Side-chain replacements in a nanobody against an Amborella auxin-responsive protein

The target is an auxin-responsive protein, or possibly one domain of it, from the plant Amborella trichopoda. Its site combines strand, helix and loop residues, with a methionine-rich nonpolar surface bordered by acidic side chains. All structures and binding outcomes described here are computational estimates, and none has been measured.

Target sequence: MADMDDCLSSIEEPNKEQVFRSTKVFMKGQAIGRAVNLNILNSYDQLKDALEDKFQIWGELQNCNHKWVLLYIDHDGEMMIVGDDPWPEFRNIAKKILIYSREEVNRMMMPVDFGF

Starting nanobody sequence: QVQLQESGGGLVQAGGSLRLSCAASGSISRNTSMGWYRQAPGKQRELVAVIFSRYINYADSVKGRFTISRDNAKNTVYLQMDSLRPEDTAVYYCNARRFSVDNEHYWGQGTQVTVSS

Predicted structure:
Amino acid sequence: MADMDDCLSSIEEPNKEQVFRSTKVFMKGQAIGRAVNLNILNSYDQLKDALEDKFQIWGELQNCNHKWVLLYIDHDGEMMIVGDDPWPEFRNIAKKILIYSREEVNRMMMPVDFGF
Amino acid sequence: QVQLQESGGGLVQAGGSLRLSCAASGSISRNTSMGWYRQAPGKQRELVAVIFSRYINYADSVKGRFTISRDNAKNTVYLQMDSLRPEDTAVYYCNARRFSVDNEHYWGQGTQVTVSS
């Protein structure tokens, strides 16, 4: 009789954490993050395309119009600017991605205890 | 642990130029913003310029006259000060702040800049 279900081997593949690595992305001021799988992306341009679609801000990351800044948190909790690392290294070290406005980044660059 | 050492201050006539340097000892990475602040006698400390990665912000009072830059290989931030005015007279402080959930920031001990008329 029929051995019918090659689909079962697909379904029984490693759980999504082993095959699909999920990195949470948050836009500042929004409580709900979006997931992106960095393992299927090959460049910062592809990351920007995916994020523009997920957050419905088409063209606003690719055009470098200075409206948004991408930041990431690494596994040690350090926050860094996206784009300063080679893509293969970034893909492996980014645990969380943040989308901030340029104005918010300008405020973050100043010391919090400045005294004004 | 980060230690900051300013240099390059001094006395200069109005219209002149100075270049301040701030060398960081210890581990400074791209997750650190660095900047210059100043405090004149009887005034509060104020922002002059700050740099984080490719992003730069200047106080309005210095735009077009001062330029901040960073040499990552030397762990050093610079402030080129041109067209100096007597009101630029102050102690200039270097600051470093890590972009993290912790409020880790470090101050240098300051370097005096005096602009005579």

Residues are numbered sequentially along each chain, without an antibody numbering scheme. Each candidate is made from, and compared with, the baseline, meaning the best design so far.

The first candidate has arginine in place of Phe52 in CDR2 and leucine in place of Phe99 in CDR3. Phe52 rests on target Ile81 and Met109, while Phe99 meets target Met108 and forms a backbone hydrogen bond with target Met79. The pair ranks far lower, and no reliable complex emerges. A charge against nonpolar residues is a plausible cause, though this candidate cannot separate the two replacements.

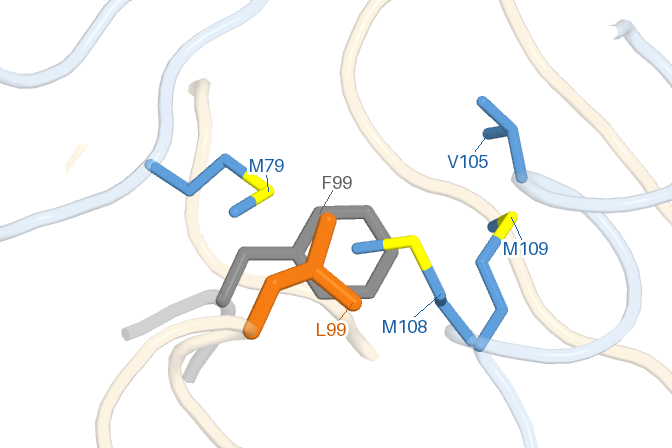
Leucine in place of Phe99 near target Met79, Val105, Met108 and Met109, with the old side chain gray, the new one orange and target residues blue. Dashes in these pictures mark polar contacts in a single prediction; the text goes by what most predictions agree on, which may be fewer bonds.

Leucine in place of Phe99, the neighbor of target Met79 and Met108, is next tested alone. It outperforms the starting design in silico and becomes the baseline. Leu99 still lies against Met108, although this model lacks the backbone bond. Binder Arg30 gains a hydrogen bond to target Tyr72, and binder Asn31 reaches target Met80. The smaller nonpolar side chain may let the loops settle better, and the result implicates Arg52 in the preceding loss.

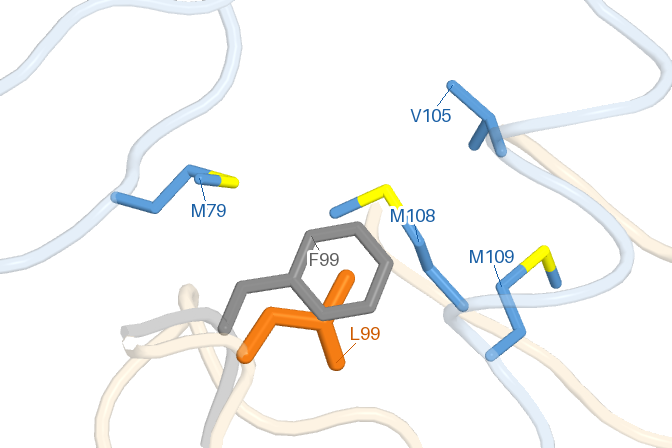
Leucine in place of Phe99, with target Met79, Val105, Met108 and Met109.

In CDR1, glycine is put in place of Asn31, which hydrogen-bonds to target Glu78 and touches Met80. This is predicted to weaken binding. Gly31 only grazes target Met79 and Met80, and the bond from binder Arg30 to target Tyr72 disappears. Binder Ser29 takes over bonding to Glu78, apparently without making up for the lost contacts.

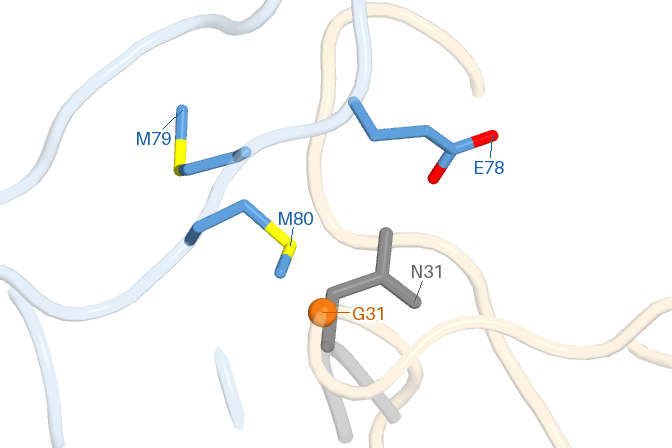
Glycine in place of Asn31, with target Glu78, Met79 and Met80.

Another candidate carries glutamate in place of Ile56, a CDR2 residue whose backbone hydrogen-bonds to target Arg102. It ranks lower. The backbone bond survives, but Glu56 forms no salt bridge, and binder contacts with target Tyr72, Pro111 and Val112 are lost elsewhere. The cost seems indirect, as the local contact does not explain it.

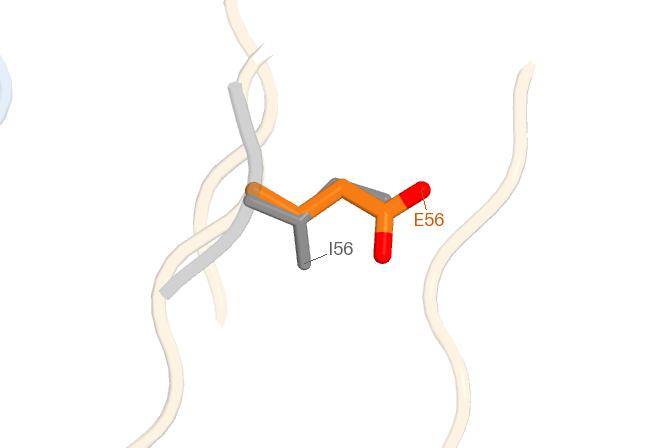
Glutamate in place of Ile56, with no target residue near enough to be drawn.

Tyrosine in place of Arg30 alters a CDR1 residue that pairs with target Asp85, hydrogen-bonds to Tyr72 and lies against Met80. The candidate underperforms severely in silico and yields no dependable pose. A rigid, neutral ring cannot supply the salt bridge, and it probably fits poorly at this acidic edge.

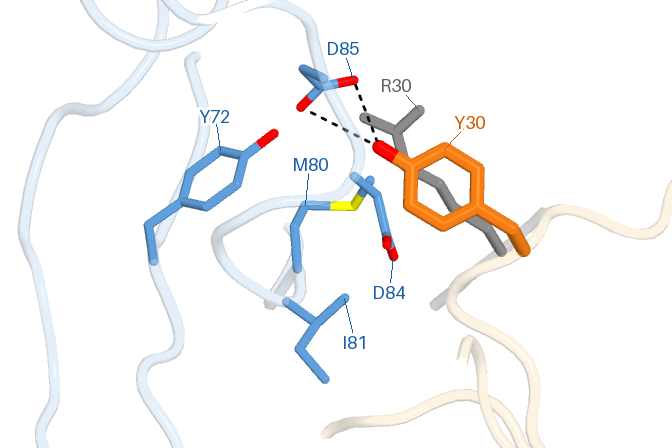
Tyrosine in place of Arg30, with target Tyr72, Met80, Asp84 and Asp85.

Two CDR3 replacements come together, asparagine in place of Ser100 and lysine in place of His105. Ser100 only brushes target Glu78, and His105 is similarly marginal to target Pro111 and Asp113. The ranking is essentially unchanged, so the baseline stays. Asn100 reaches target Met79, but Lys105 makes no salt bridge with Asp113. Elsewhere, added contact with target Phe114 may be offset by losses at Tyr72 and Val112.

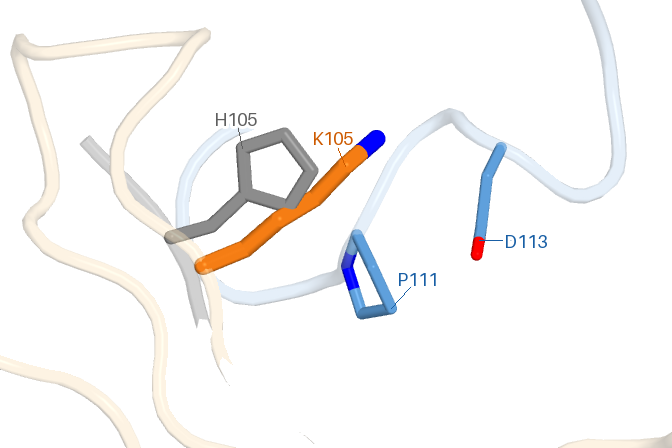
Lysine in place of His105, with target Pro111 and Asp113.

Asparagine in place of the peripheral Ser100 is then combined with aspartate in place of Ser33. This CDR1 serine sits against target Met109 and hydrogen-bonds to its backbone. Predicted binding weakens sharply, leaving no credible complex. Because Asn100 was tolerated in the previous pairing, Asp33 is the likelier cause. Its carboxylate would be poorly solvated beside methionine and cannot donate a hydrogen bond as serine does.

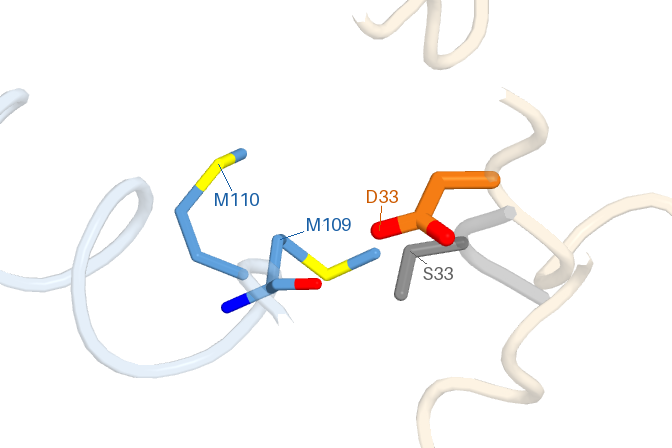
Aspartate in place of Ser33, with target Met109 and Met110.

Proline in place of Phe52 removes the ring that spans target Ile81 and Met109. This candidate ranks far below the baseline and cannot be placed on the target with confidence. Proline likely leaves the nonpolar patch uncovered and may distort CDR2. Taken with the arginine result, this suggests a need for a large hydrophobic side chain.

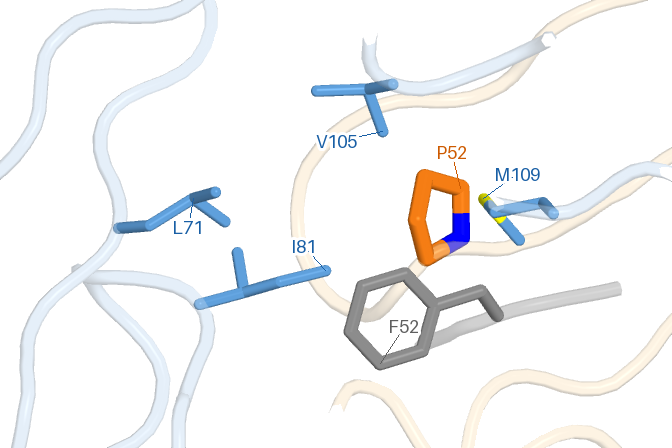
Proline in place of Phe52, with target Leu71, Ile81, Val105 and Met109.

At the base of CDR3, leucine is tested in place of Asn95, which lies against target Pro111. It underperforms in silico. Leu95 keeps that contact and binder Leu99 adds one with target Met79, so the contacts do not account for the drop. Greater hydrophobicity alone is evidently not enough here.

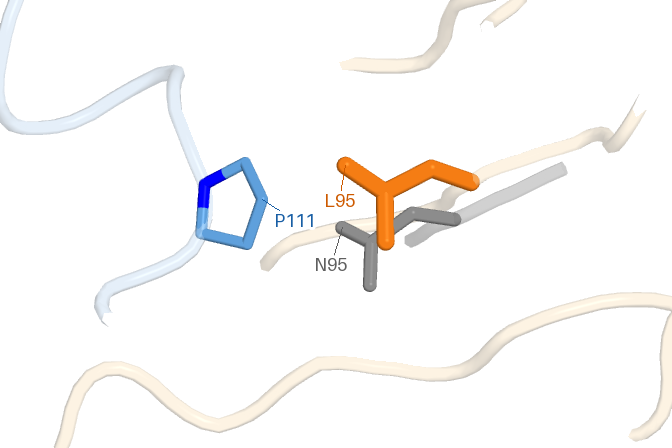
Leucine in place of Asn95, with target Pro111.

Glycine in place of Ser100 is paired with asparagine in place of His105, at positions that skim target Glu78 and target Pro111 and Asp113, respectively. The pair is predicted to strengthen binding, and both replacements enter the baseline. Neither new residue makes much contact. Binder Trp107 gains packing against target Phe114, binder Asn31 shifts its packing from target Met80 to Glu78, and binder Asn103 leaves target Val112. CDR3 may adopt a more comfortable shape, but neither replacement can be credited individually.

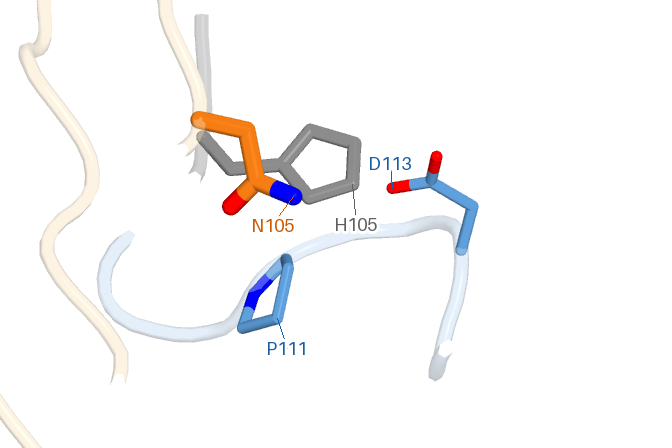
Asparagine in place of His105, with target Pro111 and Asp113.

The next candidate has lysine in place of Arg30, which now engages target Met80 and Asp85, and asparagine in place of Ile51, a CDR2 residue scarcely touching target Met109. It ranks lower. Lys30 loses both contacts and only approaches target Asp84, while binder Asn31 lets go of target Glu78. Position 51 usually faces the nanobody core, so a polar residue there might unsettle the loops, though either replacement could be responsible.

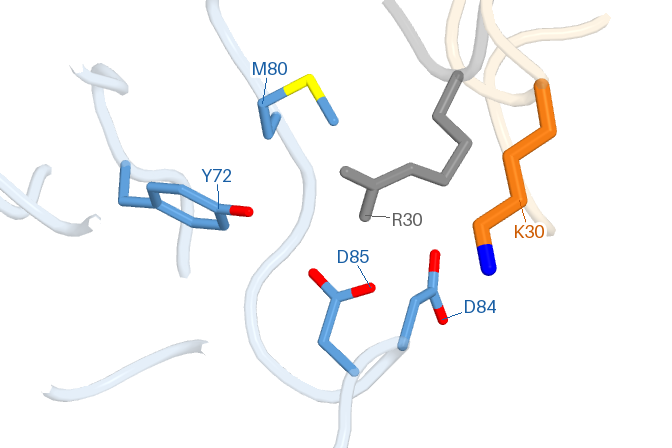
Lysine in place of Arg30, with target Tyr72, Met80, Asp84 and Asp85.

Glutamine in place of Gly100 adds a side chain where the binder just skirts target Gly77 and Met79. The candidate is level with the baseline and is not retained. Gln100 lies against Met79, but binder Tyr55 loses contact with target Met109. Like Asn100 before it, this residue adds contact without an evident benefit.

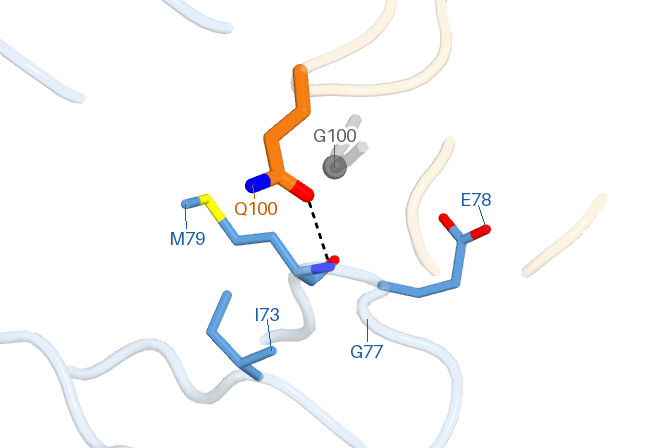
Glutamine in place of Gly100, with target Ile73, Gly77, Glu78 and Met79.

Glycine in place of Asn31 returns, now with aspartate in place of Asn95. The old residues engage target Glu78 and Pro111, respectively. Predicted binding stays about the same, and the baseline stands. Asp95 still meets Pro111, and although Gly31 makes little contact, binder Ser29 again bonds to Glu78 and binder Phe52 extends to target Leu71 and Val105. The earlier penalty for Gly31 may therefore depend on the surrounding sequence.

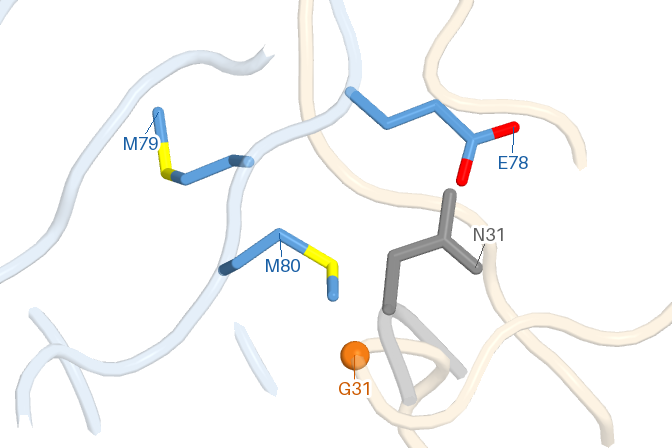
Glycine in place of Asn31, with target Glu78, Met79 and Met80.

Lysine in place of Arg30, the partner of target Met80 and Asp85, is now joined by methionine in place of Asn95, next to target Pro111. This candidate ranks higher and becomes the baseline. Lys30 here preserves both the packing and the salt bridge. Met95 rests on Pro111, as binder Asn105 now does, while binder Asn31 loses its hydrogen bond to target Glu78. Flexible methionine may fit where branched leucine did not, but its contribution is not isolated. The tolerance of Lys30 also casts suspicion on the earlier Asn51.

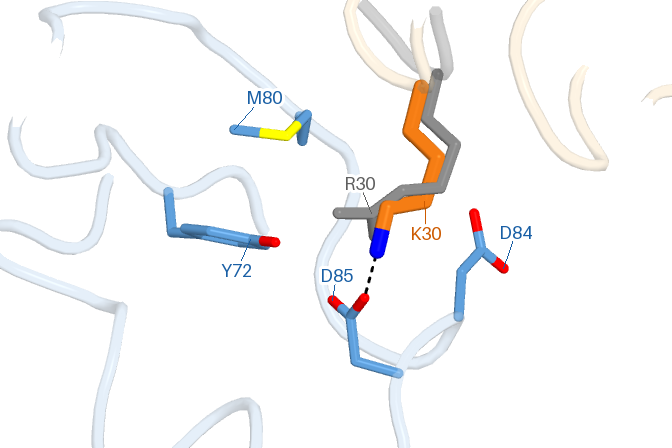
Lysine in place of Arg30, with target Tyr72, Met80, Asp84 and Asp85.

A further candidate has arginine in place of Tyr55 in CDR2 and lysine in place of Arg97 in CDR3. Tyr55 covers target Val69, Ile81, Arg102 and Met109, while Arg97 hydrogen-bonds to the backbone of target Met108 and Met110 and lies along Met110 and Pro111. The pair underperforms by a wide margin in silico. The nanobody shifts, with Arg55 keeping Ile81 and pairing with target Asp84, and Lys97 merely resting on Met108. The new salt bridge apparently cannot repay the loss of aromatic packing and guanidinium hydrogen bonds, though each replacement's share is unknown.

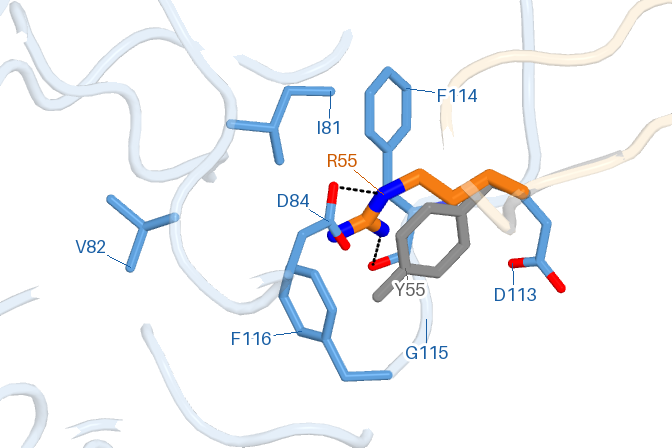
Arginine in place of Tyr55, with the old binder laid onto the new pose, near target Ile81, Val82, Asp84 and Phe114.

Glutamine in place of Asn31, which touches target Glu78, is combined with histidine in place of Asn57, a CDR2 residue on the fringe of target Asn106, Met109 and Met110. The combination is predicted to weaken binding. Gln31 reaches target Met80 and hydrogen-bonds to Asp84 and the Ile81 backbone, and His57 meets Met110. However, binder Lys30 and Ser33 lose their packing on target Met80 and Met109, and binder Val101 loses a backbone bond to target Gly77. The larger side chains may gain contacts by displacing more useful ones.

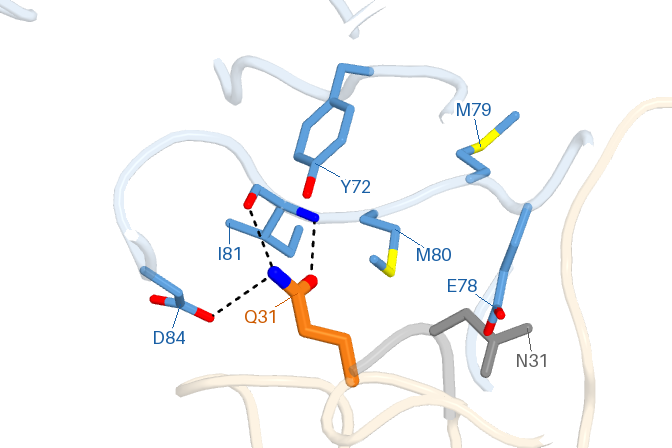
Glutamine in place of Asn31, with target Glu78, Met80, Ile81 and Asp84.

Methionine in place of Phe52 is tested with aspartate in place of Ile56. Phe52 now spans target Ile81, Met108 and Met109, and the Ile56 backbone bonds to target Arg102. The candidate ranks lower. Met52 keeps Ile81 and Met109 but misses Met108, and Asp56 retains only the backbone bond. Reduced nonpolar coverage could contribute, as could a second acidic residue tried at position 56, given the result with glutamate.

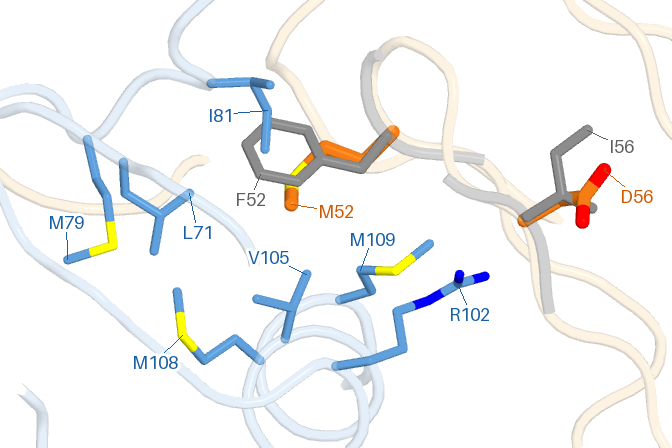
Methionine in place of Phe52 and aspartate in place of Ile56, with target Ile81, Arg102, Met108 and Met109.

The best design overall carries Lys30, Met95, Leu99, Gly100 and Asn105. It ranks far higher than the starting nanobody, and its interface is modelled with confidence.

Final nanobody sequence: QVQLQESGGGLVQAGGSLRLSCAASGSISKNTSMGWYRQAPGKQRELVAVIFSRYINYADSVKGRFTISRDNAKNTVYLQMDSLRPEDTAVYYCMARRLGVDNENYWGQGTQVTVSS

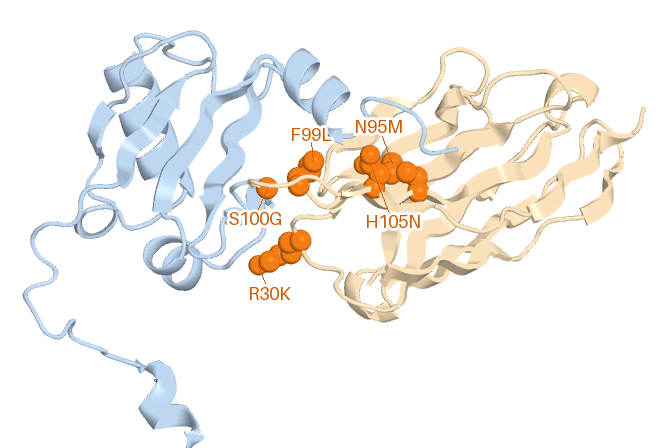
The final complex, with the target pale blue, the binder pale orange and side chains that differ from the start shown as orange spheres.

The predictions favor a binder that covers target Ile81, Met108 and Met109 with nonpolar side chains: aromatic Phe52 and Tyr55, and leucine rather than phenylalanine at position 99. Small, neutral Ser33 and the guanidinium of Arg97 bond to the target backbone from Met108 to Met110, while binder Leu99 and Val101 pair with the backbone of target Met79 and Gly77. At the acidic rim, the models favor a positive residue at binder position 30 for target Asp85. Binder Arg54 and Arg98 pair with target Asp84 and Glu78, and framework Tyr37, Arg45, Leu47 and Trp107 cover the target loop from Met110 to Phe116, although these positions were not varied.

The predictions also favor Met95 together with Lys30, and Gly100 together with Asn105. They argue against arginine or proline at binder position 52, tyrosine at 30, leucine at 95, acidic residues at 33 or 56, and replacing Tyr55 and Arg97 together. Added contacts bring no predicted advantage when established ones are given up to make them.